Binder replacements against a Panagrolaimus protein-tyrosine-phosphatase

The target is a protein-tyrosine-phosphatase from Panagrolaimus, with the sequence: MFCGTLEAAADARWMCENKISYLINLTGVSRIKIRSCPCSDAQYHSPIEYIPKFNSDSTYKEITTEFHKINDFIQEARSKNACILIFNNDGYNLCQAIAIQYMMDYYGGLMLHHISSLQMKVKVKVKISNEYLEVLTYWEKEIEKKNPRISNNKSLRSFSFKINRKLAQI

The starting minibinder is: GSEVVAATDNLIAWLAEEGGRLSLFLFRLEDGLWELIFFKSVPFPSPEALRRLRERLVREARERVREESQ

Folding the sequences together gives this model.
Amino acid sequence: MFCGTLEAAADARWMCENKISYLINLTGVSRIKIRSCPCSDAQYHSPIEYIPKFNSDSTYKEITTEFHKINDFIQEARSKNACILIFNNDGYNLCQAIAIQYMMDYYGGLMLHHISSLQMKVKVKVKISNEYLEVLTYWEKEIEKKNPRISNNKSLRSFSFKINRKLAQI
Amino acid sequence: GSEVVAATDNLIAWLAEEGGRLSLFLFRLEDGLWELIFFKSVPFPSPEALRRLRERLVREARERVREESQ
């Protein structure tokens, strides 16, 4: 899983090299133009795109409903051994919040744990608005209620994510 | 669980307990975004040790918030 910028999503060669065939588009632009790549593998030239349906007027419940759909989309990519890119203009705020909420849902554990792990392992600053910290706090409680077995006896499993912090730091 | 143990308009200090460790997180608000500017994680062997560690990290959190506010 990659967090990146609009420039990363428009870079067909980079996407092809990293086998990225799934996109989560947070820019508010309904489509991005994918440049031609000289490679012969056409599946990475036409990625499957998801655009989440929430905005600044959305309730926390509406946003976490979209988190479930986003996470289903991420799990589909993983079931096909595909890489996914989550992107906005600068790779901060909502882009990072989407990565954090997914890790909370998949691994379990506290929002704060996933924030520190992302910053320490990815070596990029985490920059999140108050709104999305509050949404993640709400999400944490929702996960605990919905899946009490995840909070019980669950050990974090080693999981390989490809997070490209070079593209998140412009 | 987690809890806020010190805060100002532009600083939040959180404590979180997970996996036999108590951790201190300090966030600063810059340009409308919260950034993690300090992190410390300390193991504890027992509930008795946790209580004293918590008291110590709460004091450290409050001191760090005061220092960052100057």

All structures and binding changes described here are computed predictions, not laboratory measurements.

In round 1, Ser2→Ala + Leu33→Ile in the binder appears highly unfavorable to predicted binding. Ser2 only grazes target Leu112, whereas Leu33, on the binder's fourth strand, nestles against the target's loop residues Asn93, Lys127, Ile128 and Ser129. Isoleucine branches closer to the backbone and may fit there poorly, but the variant has no reliable pose in which to check.

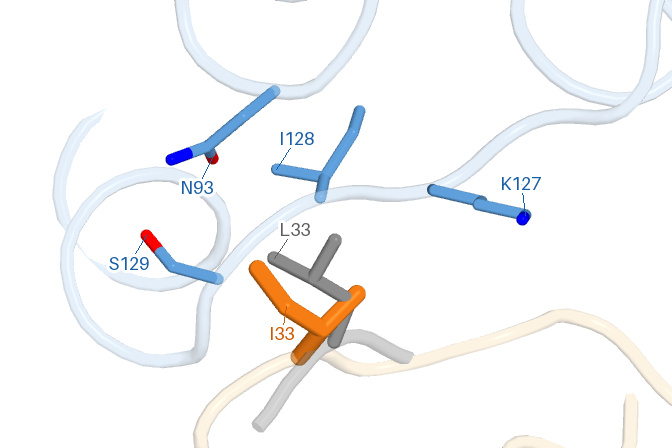
Leu33→Ile beside target Asn93 and Lys127 to Ser129, with the old side chain gray, the new one orange and target residues blue. Dashes in these pictures mark polar contacts in a single prediction; the description keeps to bonds found in a majority of the models.

In round 2, the Phe25→Lys + Glu35→Lys + Leu36→Tyr variant is expected to bind far less tightly than the incumbent. Phe25 and Leu36 lie against the target helix carrying Leu112, Ser116 and Gln119, and Glu35 forms a salt bridge with target Lys125. No convincing pose emerges, plausibly because one lysine brings charge to a greasy patch and the other turns attraction into repulsion.

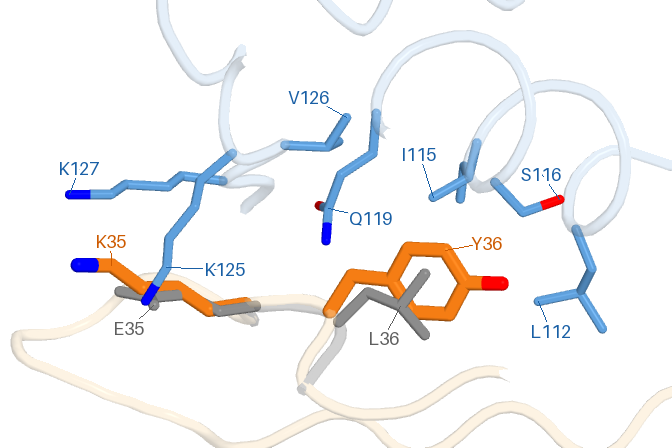
Leu36→Tyr and Glu35→Lys, overlaid on the earlier pose, near target Ser116, Gln119 and Lys125.

With Trp14→Ser + Trp34→Leu + Glu35→Tyr in round 3, predicted binding falls steeply. Trp14 covers target Met111 and Leu112. Trp34 pairs its backbone with target Ile128, hydrogen-bonds to Asn130 and leans on Leu133. Losing both large rings and the salt bridge could explain why the binder no longer docks convincingly.

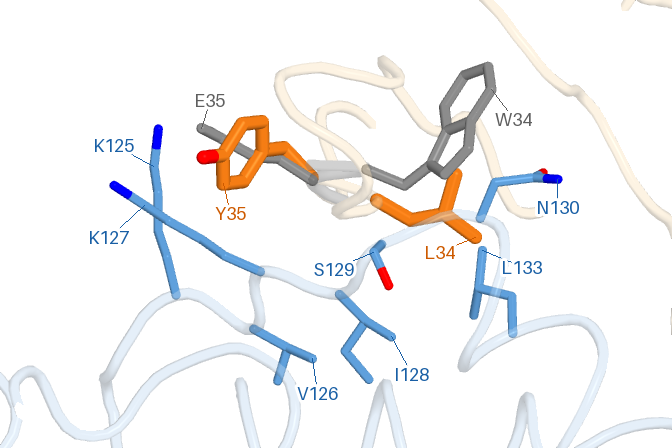
Trp34→Leu and Glu35→Tyr, overlaid on the earlier pose, along target Lys125 to Asn130 and Leu133.

If the binder acquires Ile12→Arg + Phe39→Glu + Val42→Glu in round 4, the modelled complex becomes more stable. Ile12 had no lasting contact, but Arg12 reaches target Asn130 with a hydrogen bond, while Trp34 loses its own bond to that residue. Glu39 hydrogen-bonds to target Ser116, a polar partner that phenylalanine merely rested against. Position 42 stays clear of the target, and binder Glu18 and Phe25 pick up target His113. The new polar contacts are plausible contributors, though none is isolated. This variant becomes the incumbent.

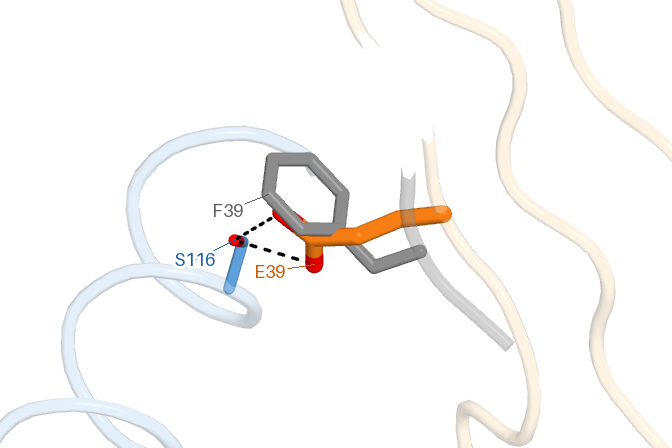
Phe39→Glu beside target Ser116.

In round 5, Phe25→Ile + Leu33→Ala looks strongly detrimental to computed binding. It removes the ring lying on target Leu112 and His113 and most of the side chain that meets the Lys127 loop. No dependable pose remains, perhaps because two separate footholds shrink at once.

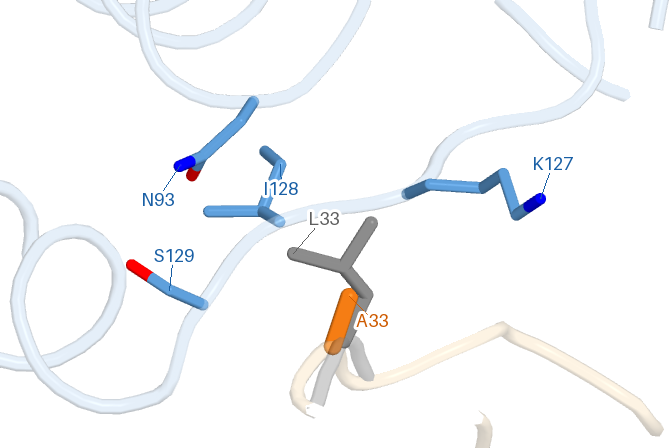
Leu33→Ala beside target Asn93 and Lys127 to Ser129.

Round 6's Leu33→Ala + Glu39→Met variant is predicted to hold the target much more weakly than the incumbent. Ala33 keeps target Lys127 but loses Asn93, Ile128 and Ser129, and Met39 only brushes Ser116, without the hydrogen bond. Trp34 regains its bond to target Asn130, apparently too little to compensate.

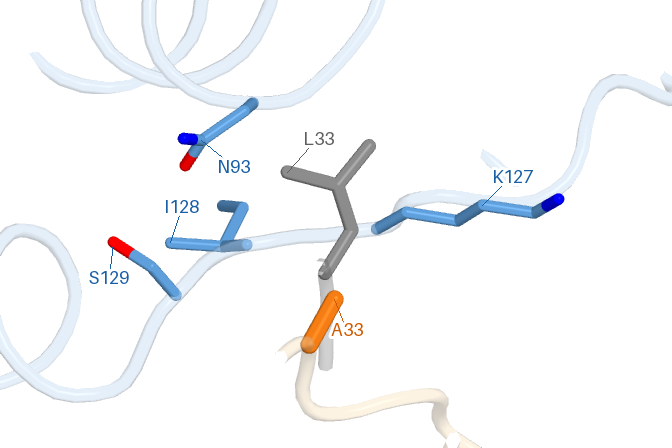
Leu33→Ala with target Asn93, Lys127, Ile128 and Ser129.

With Gly32→Tyr + Glu35→Tyr in round 7, modelled binding drops sharply, and the binder finds no clear pose. Gly32 sits in a binder loop just touching target Ser129, where a ring might be awkward. Tyr35 also forfeits the salt bridge to target Lys125, a loss shared with rounds 2 and 3, though always alongside other replacements.

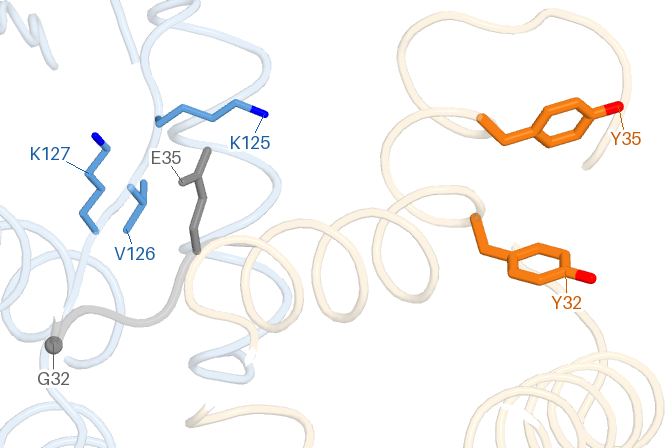
Glu35→Tyr and Gly32→Tyr, overlaid on the earlier pose, with target Lys125 to Lys127.

Given Trp14→Phe + Leu33→Ala + Trp34→Glu in round 8, the complex is expected to be far less stable. Phe14 remains aromatic, but the other two replacements strip hydrophobic bulk from the strand that pairs with target Ile128, and would put an acid near Leu133. With no trustworthy pose, that explanation is an inference.

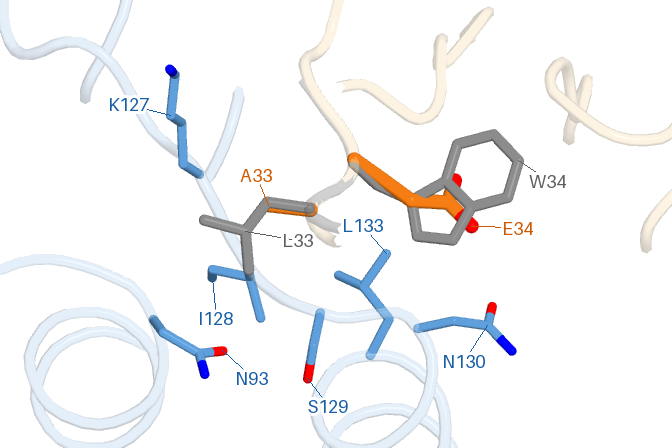
Trp34→Glu and Leu33→Ala near target Asn93, Ile128, Asn130 and Leu133.

In round 9, Glu17→Tyr + Glu18→Asp + Leu36→Phe seems unfavorable to predicted binding. Position 17 hardly reaches target Leu110 either way. The shorter Asp18 still touches target Leu110 and His113 but loses the hydrogen bond to the histidine. Phe36 keeps target Ile115 and Ser116, and adds Gln119 and a backbone pairing with Val126. The added contacts do not deliver a better design, and the contacts alone leave the reason unclear.

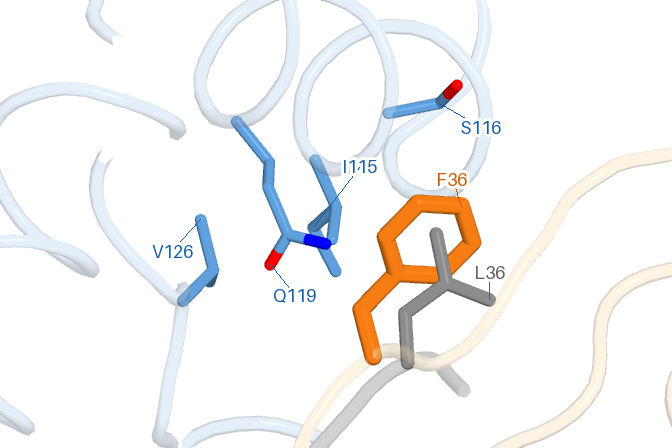
Leu36→Phe among target Ile115, Ser116, Gln119 and Val126.

The Phe25→Leu + Phe27→Leu + Glu39→Ala variant of round 10 is modelled as binding much less tightly than the incumbent. Leu25 keeps target Leu112 but loses His113, while Leu27 leaves Leu112 and Ile115 and only skims Leu133. Ala39 cannot supply the side-chain hydrogen bond to Ser116, and Glu18's bond to His113 goes too. Leucine is hydrophobic, but may lack the reach of these third-strand rings.

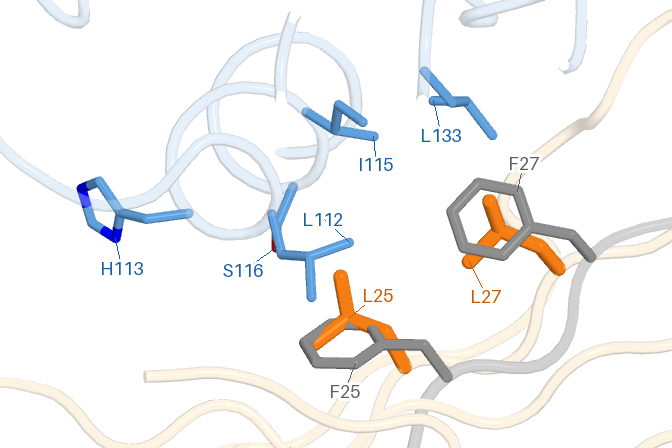
Phe25→Leu and Phe27→Leu facing target Leu112, His113, Ile115 and Leu133.

With Trp14→Tyr + Phe25→Tyr in round 11, predicted binding rises. Both tyrosines rest on target Leu112, as their predecessors did. Position 25 gives up target His113, and Glu18 loses its hydrogen bond there, bonding instead to the backbone of Leu110. Tyrosine preserves a flat face for covering leucine, but these contacts do not readily explain the gain. Both replacements join the incumbent.

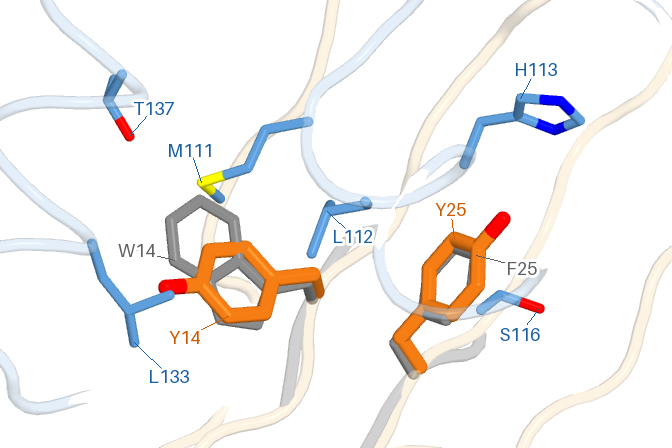
Phe25→Tyr and Trp14→Tyr around target Leu112 and His113.

Should the binder take on Glu17→His + Gly32→Met in round 12, the computed complex is about as stable as before. Old and new residues alike merely graze the target, at Leu110 and Ser129 respectively, which suggests peripheral positions. Glycine is evidently not required at 32. The incumbent stays.

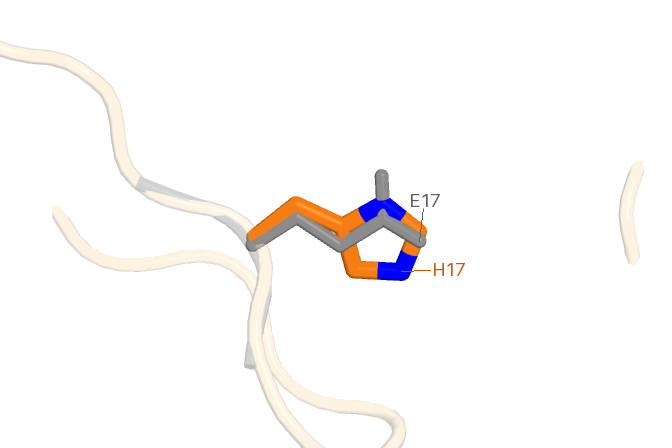
Glu17→His, with no target residue near enough to draw.

In round 13, Glu18→Lys + Tyr25→Lys + Leu33→Met appears very damaging to predicted binding, leaving no credible pose. Lys18 removes the acid that bonds to target Leu110's backbone, and Lys25 again swaps a ring on Leu112 for a charge. Those changes obscure whether flexible methionine could serve at 33.

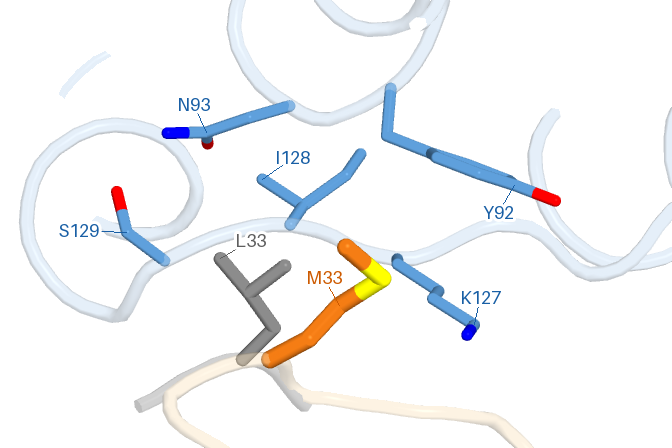
Leu33→Met, overlaid on the earlier pose, near target Asn93 and Lys127 to Ser129.

Round 14's Leu33→Phe + Glu39→Asp variant is expected to bind about as well as the incumbent. Phe33 meets the same target residues as leucine, Asp39 retains the hydrogen bond to Ser116, and Tyr25 now touches that serine too. The site around 33 seems to have room for a ring, and either acid appears to serve at 39. Neither replacement is carried forward.

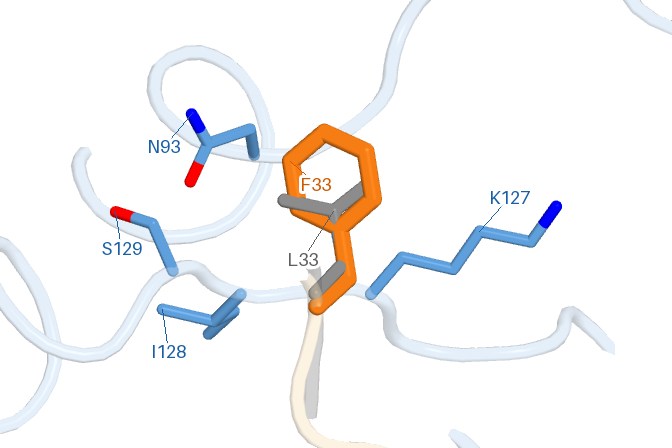
Leu33→Phe against target Asn93 and Lys127 to Ser129.

With Tyr14→Ala + Glu18→Gln in round 15, computed binding declines heavily. Gln18 keeps the hydrogen bond to target Leu110's backbone and adds contact with Gly109, whereas Ala14 scarcely reaches Leu112. The missing ring is the likelier cause, although the lost charge may also matter.

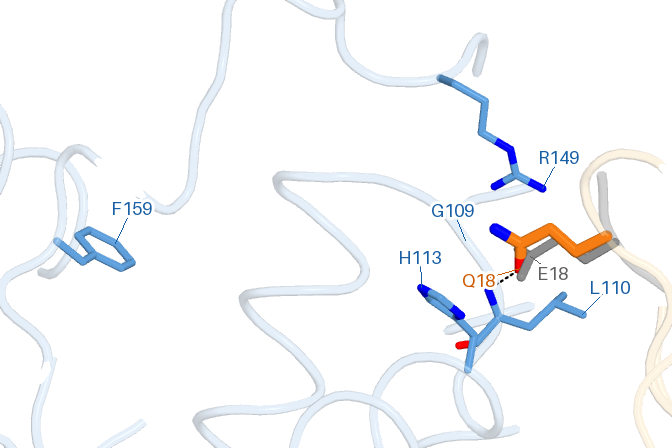
Glu18→Gln near target Gly109, Leu110 and His113.

With Ser2→Ala + Tyr14→Thr + Tyr25→Leu adopted in round 16, the predicted complex is much less stable, without a well-defined pose. Ser2 is marginal, brushing target Leu112 and Glu140, so the removal of both tyrosine rings from Leu112 is the more probable explanation.

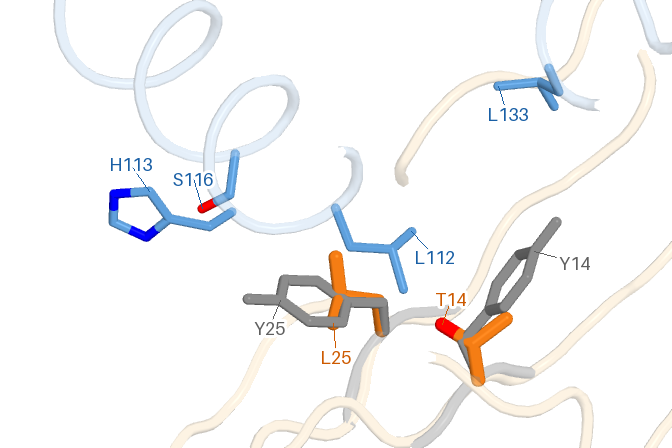
Tyr25→Leu and Tyr14→Thr, overlaid on the earlier pose, near target Leu112 and His113.

The best design overall comes from round 11 and carries Ile12→Arg + Trp14→Tyr + Phe25→Tyr + Phe39→Glu + Val42→Glu. It is predicted to bind far better than the starting design, with a confidently modelled interface.

Its sequence is: GSEVVAATDNLRAYLAEEGGRLSLYLFRLEDGLWELIFEKSEPFPSPEALRRLRERLVREARERVREESQ

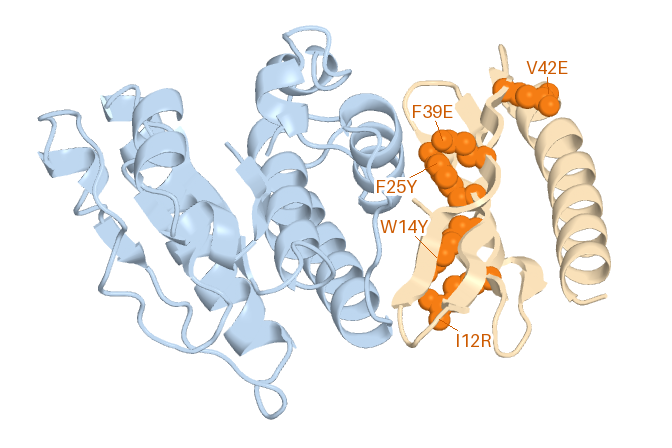
The whole final complex, with the target pale blue, the binder pale orange and side chains that differ from the start as orange spheres.

Against this target, the predictions favor aromatic cover for the helix around Leu112 and Ile115, from binder positions 14, 25 and 27, with tyrosines at 14 and 25 the best pairing tried. They also favor leucine or phenylalanine at 33 against the target's Asn93 and Lys127 to Ser129, Trp34 paired with Ile128 and lying on Leu133, and Leu36 by Ser116 and Gln119. Around these, the preferred polar partners are an acid at 39 for target Ser116, Arg12 for Asn130 and Glu18 for the Leu110 backbone. Glu35 seems worth keeping, although its salt bridge to Lys125 is not among the best design's firm contacts. Binder positions 17 and 32 look more forgiving.

The predictions argue against small or charged residues in place of the rings, alanine at 33, a nonpolar residue at 39, and lysine or tyrosine at 35. Since every round combines replacements, these preferences rest on recurring patterns and modelled contacts, with no single replacement tested alone.